The target is an HTH LuxR-type domain-containing protein from a Gemmatimonadota bacterium, and the sequence may cover just one domain of it. The site combines an exposed strand edge, neighbouring hydrophobic side chains and a more polar helical surface. A 94-residue minibinder pairs its first strand with that edge and lays a helix and further strands on the surrounding surfaces.

Target sequence: MTRIAIVASSEKLRSSLAAALRASDDFEVVGVAASSAGVPPSADIVLVARGAELSPTGRQPTSGEVVGTTLSNREREILALLADGLVNKQIAARLGISTNTVKTHLELLFDKLGVATRAEAVATGVKRGLLLL

Starting binder: GYIHARFIGPPDVLTPEVAYRLMLALSYNAEFDLPEPAPDGRARLAVEDLDVDRNDDGDFVLDLILRPSADPEEIRRGAERYSLEEIRRRFARQ

Predicted structure:
């Protein structure tokens, strides 16, 4: 049986995800915490979950925690495609996902970089060595 | 809204088979209250994206983008798109 600890700042999210995993015979939830500090050493897998809202302004609620500058593979792919001048529809086609999903990735990427626009994201990517121009 | 779910674990535990079962558990077993317009106010989680990475510690990282949806066809479509065989291919690339 695989032991899972859940980390999420939203209590509702923690509760819903814990119930979902507990409904499976394959998993045991061994910890539920608001932050990584509460993860028990018995956990085999850690689930980190965040809720995000897609909005016309592109603004998302902040958790107050700024993650470091490490980008996921998907975030690096999207940043590179932004730097190549692709629009959301072209990015979606390239990655085989919907344009709404691209918008979600962009909001997560911009929040992680501390920027608000595509141009700022590309400039920050170059400045931080995340892109080669 | 969307939910970003990230699973982190060692290769001996976070296998493609476990990843597939984690995706199914979140997609089919999680129930979320939606703001009203849904009559029941309940939704499951449609899988919008699945990606696999390996971090500097040698752990696998499984990332899911999930969207609350009351449409069972959206739920099924995500699960069919990310079959066990597709997930195995993604893990093998790492």
């Amino acid at each position: 049986m695989t032991r899972i600890a859940i980390v999420a700042s939203s209590e509702k999210l923690r509760s819903s995800l814990a119930a979902a995993l507990r409904a499976s015979d394959d998993f045991e939830v061994v910890g539920v915490a608001a932050s990584s500090a509460g993860v028990p050493p018995s956990a085999d897998i850690v689930l980190v979950a965040r809720g995000a809202e897609l909005s016309p302004t592109g603004r998302q609620p902040t958790s107050g925690e700024v993650v470091g500058t490490t980008l996921s593979n998907r975030e690096r792919e999207i940043l590179a495609l932004l730097a190549d001048g692709l629009v959301n529809k072209q990015i979606a086609a390239r990655l085989g996902i919907s344009t709404n999903t691209v918008k979600t990735h962009l909001e997560l990427l911009f929040d992680k970089l501390g920027v608000a626009t595509r141009a700022e994201a590309v400039a920050t990517g170059v400045k931080r060595g995340l892109l080669l121009l | 809204g969307y939910i970003h779910a990230r699973f982190i674990g060692p290769p001996d535990v976070l296998t493609p088979e476990v990843a597939y079962r984690l995706m199914l558990a979140l997609s089919y077993n999680a129930e979320f209250d939606l703001p009203e317009p849904a009559p029941d106010g309940r939704a499951r989680l449609a899988v919008e994206d699945l990606d696999v990475d390996r971090n500097d510690d040698g752990d696998f990282v499984l990332d899911l983008i999930l969207r609350p949806s009351a449409d069972p066809e959206e739920i099924r479509r995500g699960a069919e798109r990310y079959s066990l065989e597709e997930i195995r291919r993604r893990f093998a690339r790492q």

All structures and outcomes here are computed predictions, not assay measurements. Substitutions are always in the binder, and target residues are labelled as such.

The first variant combines R6E and P10A. R6, in the first strand, pairs its backbone with target V48 and sits near the like-charged target K112, while loop residue P10 only grazes target D44. Predicted binding is about the same as for the start. E6 keeps the backbone bond and A10 has no lasting contact, so removing the apparent repulsion brings no visible benefit.

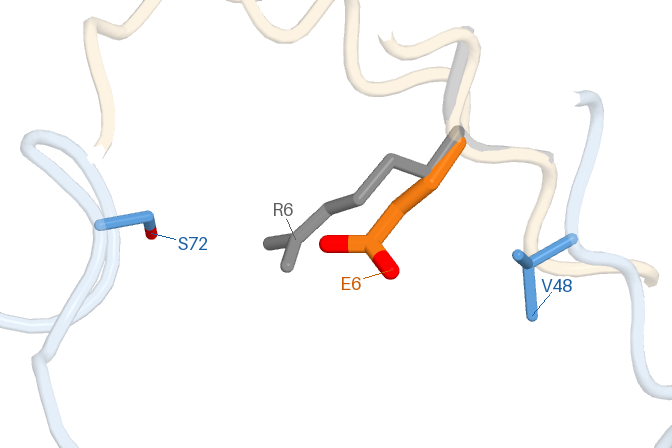
R6E with target V48 and S72, showing the old side chain in gray, the new one in orange and target residues in blue. Throughout, dashed lines are the polar contacts of just the one model drawn; the description keeps to bonds found in a majority of the models.

Next come Y2F and R90F. Loop residue Y2 makes a backbone bond to target A52 and rests on target T104; R90, in the third helix, lies near target R74. The variant scores level with the start. F2 keeps both contacts and also leans on target A52, while F90 has no regular partner. The tyrosine hydroxyl looks dispensable.

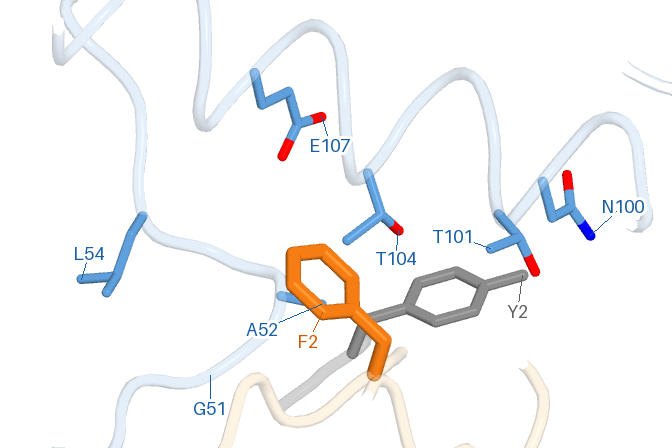
Y2F among target A52, N100, T101 and T104.

I3T and L14M alter a first-strand residue lying against target L13 and a loop residue against target I45. Computed binding hardly moves. T3 only brushes its neighbours, whereas M14 still meets target I45, as another flexible hydrophobic side chain reasonably would.

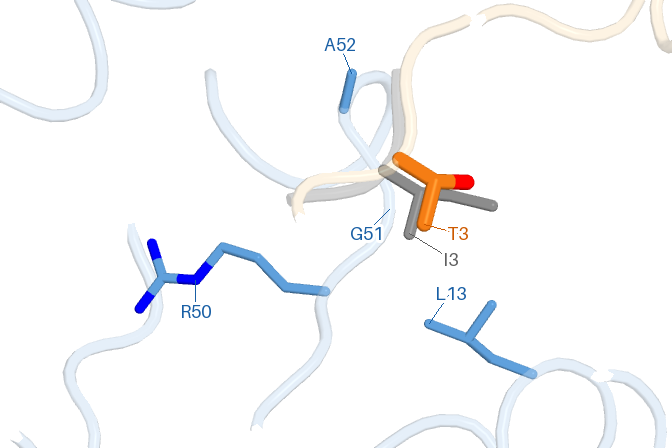
I3T beside target L13, R50, G51 and A52.

R42K changes a loop residue with no persistent target contact, and it comes with D53Y in the second strand, where the aspartate hydrogen-bonds to target N73. The modelled interface improves, and this becomes the running best. Y53 lies against target T70 and S72 and hydrogen-bonds to target K112, while binder D51 takes over bonding to target N73. A ring with a polar tip plausibly suits this surface by both covering it and reaching the lysine. K42 stays clear of the target, so D53Y is the likelier cause, though it is not tested alone.

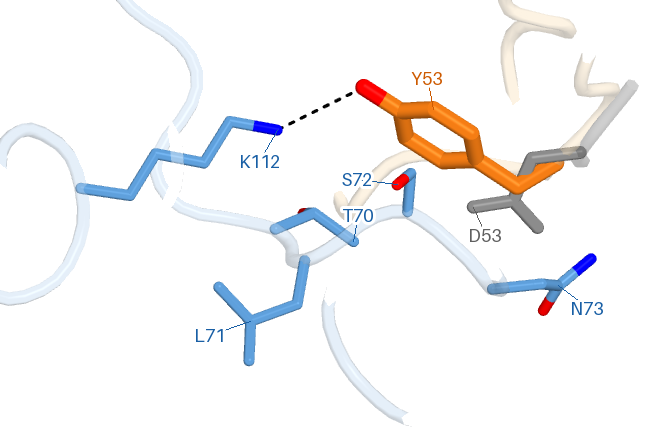
D53Y with target T70, L71, S72, N73 and K112.

With both substitutions carried forward, V18F and A25V enlarge first-helix residues that only skim the area around target F27. The variant scores on a par with the running best. F18 now contacts target T2, F27 and I45, and V25 meets target L21 and F27. However, binder R21, L26 and N29 each lose some packing, so the gains may simply be offset.

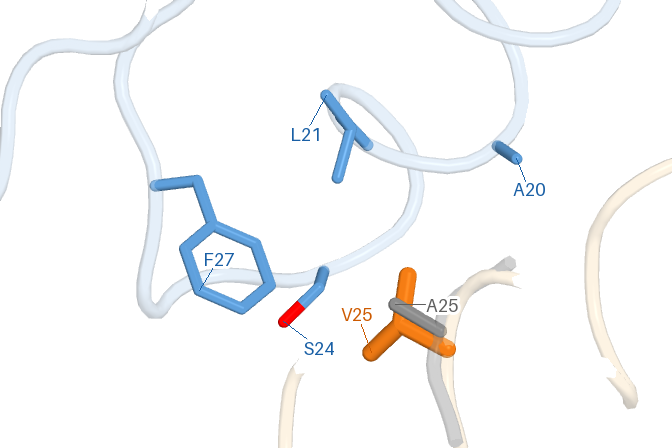
A25V near target A20, L21, S24 and F27.

H4Y is paired with L26V. H4 bonds to the backbone of target R50 and touches target L108, and L26 in the first helix sits against target L17 and L21. Predicted binding is weaker. Y4 keeps its contacts and adds packing on target R50, but V26 no longer reaches target L21. Shortening that hydrophobic side chain is a plausible cost, although the larger ring at position 4 could also be responsible.

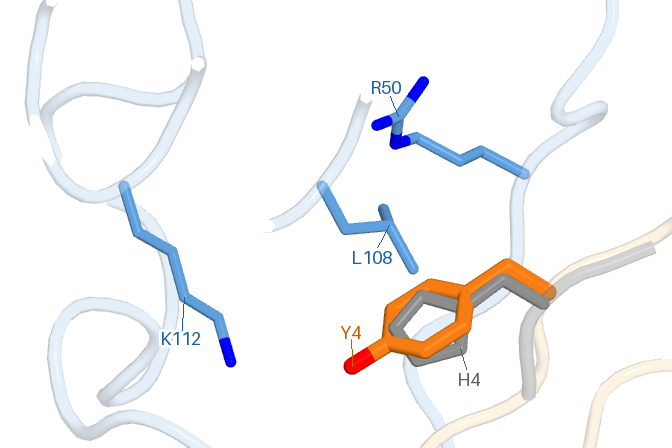
H4Y with target R50, L108 and K112.

I8Y changes a first-strand residue whose backbone pairs with target V46. Computed binding goes down. Y8 retains the pairing, lies against target V48 and V67, and hydrogen-bonds to the latter's backbone. These added contacts don't explain the decline; perhaps the ring fits less comfortably than a compact, strand-favoring isoleucine.

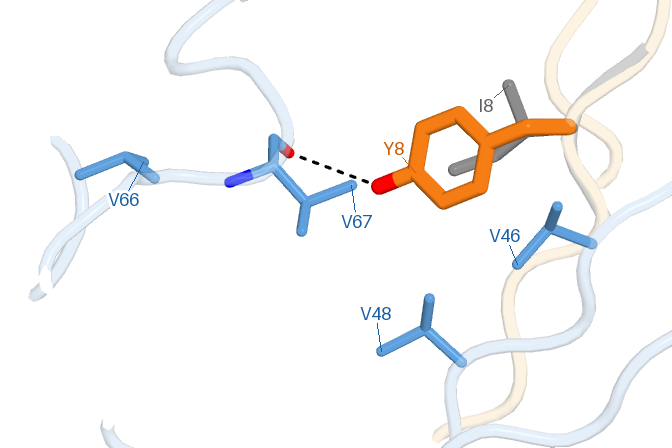
I8Y among target V46, V48, V66 and V67.

R6E now appears alone, again replacing the arginine that pairs with target V48 near target K112. The modelled interaction is essentially unchanged. The backbone bond survives and no salt bridge forms, which suggests that charge matters little here.

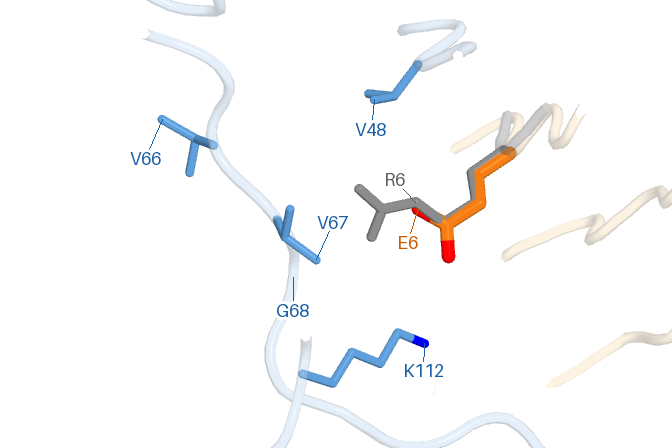
R6E with target V48, V66, V67, G68 and K112.

R21Y replaces a first-helix arginine that rests on target F27 in the running best. Predicted binding holds steady. Y21 rests on the same residue, so an aromatic ring can apparently stand in for the arginine's long stem.

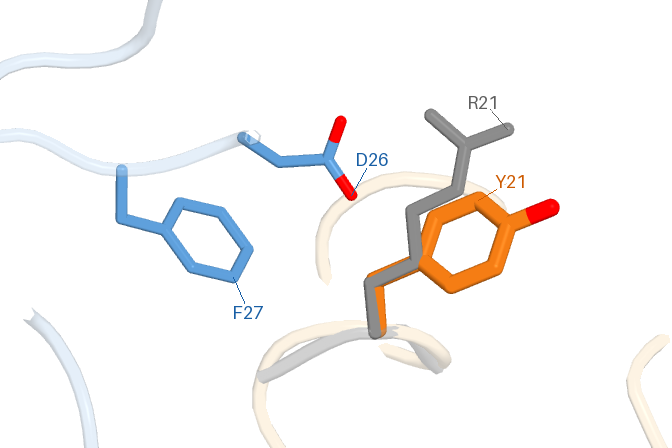
R21Y beside target D26 and F27.

V13Y and E31L are both in loops, where V13 contacts target I45 and the backbone of E31 bonds to target S16. The modelled interface neither improves nor deteriorates. Y13 adds contact with target D44, and L31 keeps the bond, which needs no particular side chain.

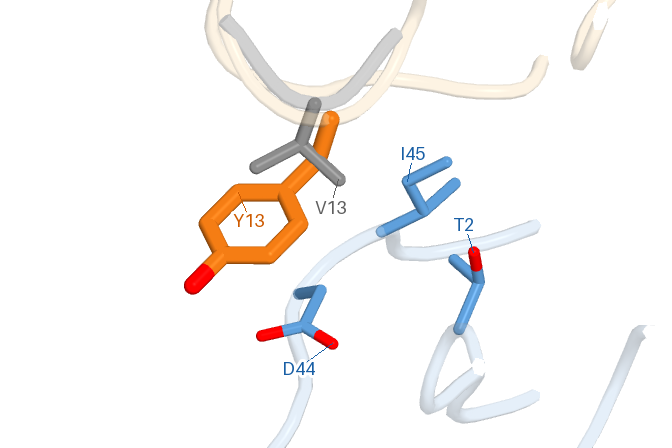
V13Y near target T2, D44 and I45.

G9L adds a side chain in the first strand, where glycine just grazes target D44 and I45, and F32L shrinks a loop residue lying on target L13 and S16. This variant scores below the running best. L9 reaches target I45 while binder L14 loses it, and L32 retains only a faint touch on target S16. Either the lost aromatic cover or crowding by the new leucine could account for the drop.

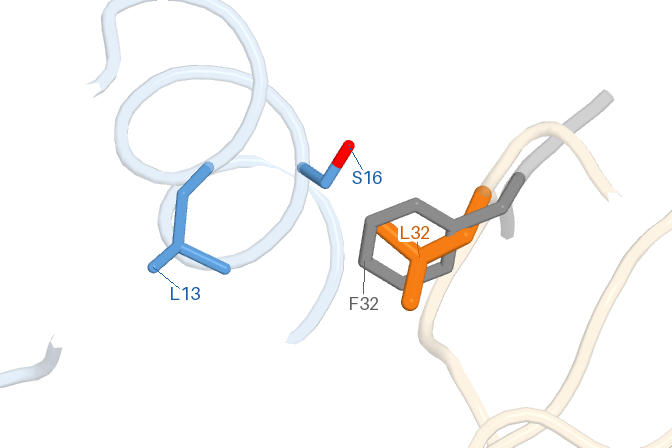
F32L with target L13 and S16.

F7M changes the first-strand residue that covers target I45 and L47. Computed binding stays about where it was. M7 covers both too, suggesting that hydrophobic bulk matters more here than aromaticity.

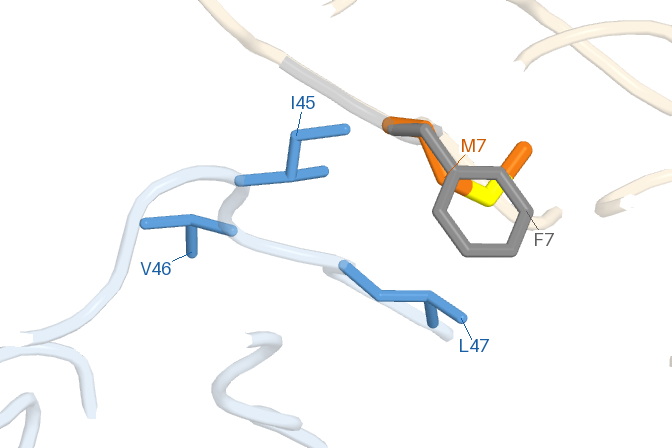
F7M against target I45, V46 and L47.

A30K and E31W alter adjacent loop residues: A30 lightly touches target S16 and A20, and E31 has its backbone bond to target S16. The result is roughly a tie with the running best. K30 finds no stable partner, and W31 trades the bond for contact with target A19. Binder N29 also loses its bond to target A20, so this loop seems to tolerate some rearrangement.

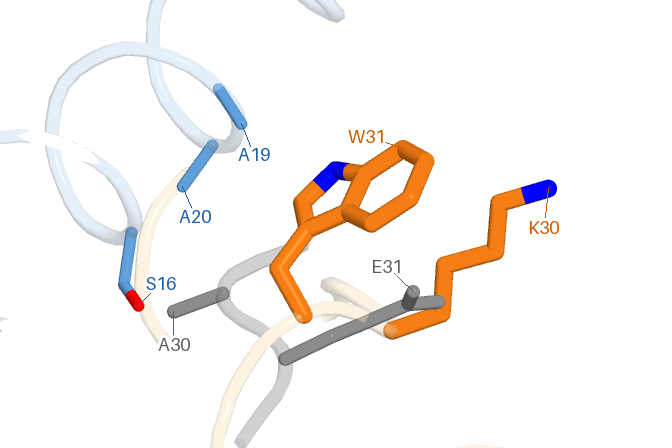
E31W and A30K near target S16, A19 and A20.

V52L lengthens a second-strand residue whose backbone bonds to target N73. The modelled interaction gets weaker. L52 loses that bond and scarcely meets the asparagine. Valine's branching favors an extended backbone, which may hold this segment in position.

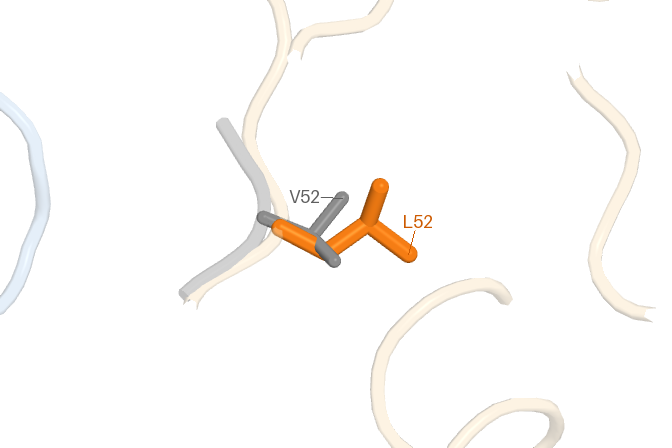
V52L, with no target residue close enough to be drawn.

L22N puts a polar side chain in the first helix, where leucine lies against target F27. Predicted binding is stronger, making this the new running best. N22 still touches target F27, binder R21 gains packing on target D26, and binder L26 reaches target L47. No new hydrogen bond explains the gain, but the smaller residue may let the helix settle better.

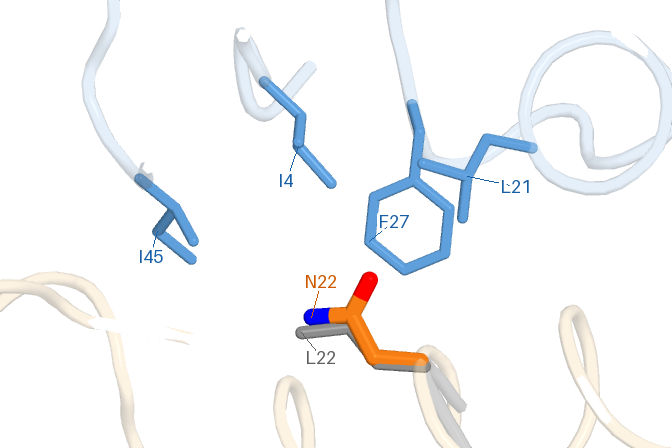
L22N among target I4, L21, F27 and I45.

On that background come R6Y and A30Y. Besides its backbone pairing, R6 now lies along target V67 and L108, while A30 still only skims target S16 and A20. The modelled interface deteriorates sharply. Y6 keeps the pairing and packing. Y30 spreads over target L13, S16, L17 and A20, and binder F32 loses its hold on target L13 and S16. Displacement of F32 is a plausible cause, though Y6 cannot be excluded.

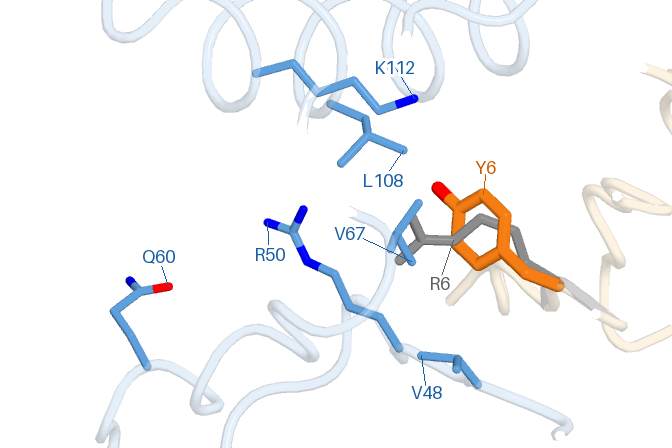
R6Y with target V48, R50, V67, L108 and K112.

P10E replaces the loop proline that grazes target D44. Computed binding goes down steeply. E10 makes no lasting contact, and elsewhere binder Y53 loses its bond to target K112 and binder D56 its backbone bond to target T70. Since alanine was tolerated here in an earlier pair, placing an acid near target D44 is a likelier problem than losing proline's rigidity.

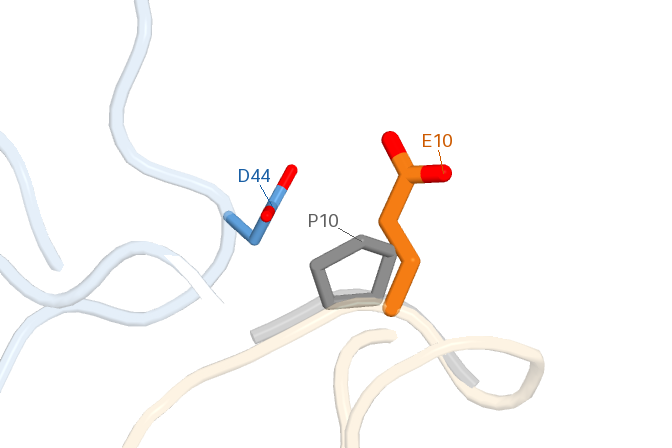
P10E near target D44.

I3Q is combined with N29E. I3 rests on target L13, and N29 in the first helix bonds to the backbone of target A20 while touching target A20 and A23. The variant scores far below the running best. Q3 makes only glancing contacts, and E29 keeps the packing but cannot donate the hydrogen bond. The bond from binder Y53 to target K112 also disappears. Earlier variants gave up position 3's packing or position 29's bond without penalty, so the combined loss or the new charge may be what matters.

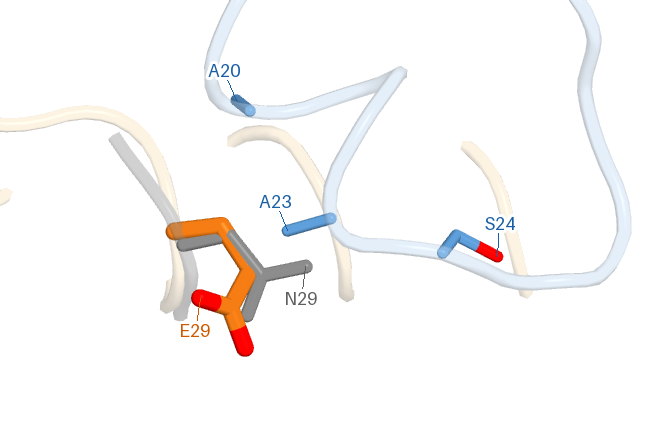
N29E beside target A20, A23 and S24.

The overall best design carries R42K, D53Y and L22N. It scores far above the start, and its predicted interface is a confident one.

Final binder: GYIHARFIGPPDVLTPEVAYRNMLALSYNAEFDLPEPAPDGKARLAVEDLDVYRNDDGDFVLDLILRPSADPEEIRRGAERYSLEEIRRRFARQ

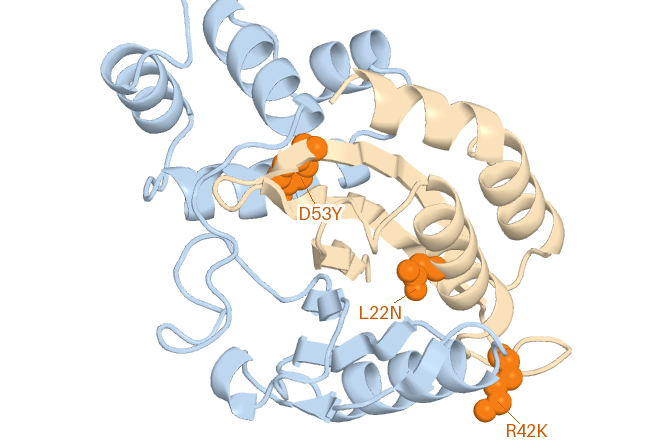
The final complex, with the target in pale blue, the binder in pale orange and side chains that differ from the start as orange spheres.

The predictions favor a binder whose positions 2, 4, 6 and 8 pair through the backbone with target A52, R50, V48 and V46. Around that strand they favor hydrophobic cover: phenylalanine or methionine at 7 over target I45 and L47, and probably leucine at 26 and phenylalanine at 32 against the helix bearing target L13 and L17. Beside target F27, asparagine at 22 is preferred to leucine.

On the polar side, the best model uses aspartates at 49 and 51 to engage target R74, H105 and N73, valine at 52 for its backbone bond, and tyrosine at 53 to reach target K112, with I65 covering target T101 and T104. The predictions argue against glutamate at 10, tyrosine at 8 and leucine at 52 and, less certainly, against tyrosine at 30 or glutamate at 29. Extra bulk or extra contacts alone are no reliable route to stronger predicted binding on this target.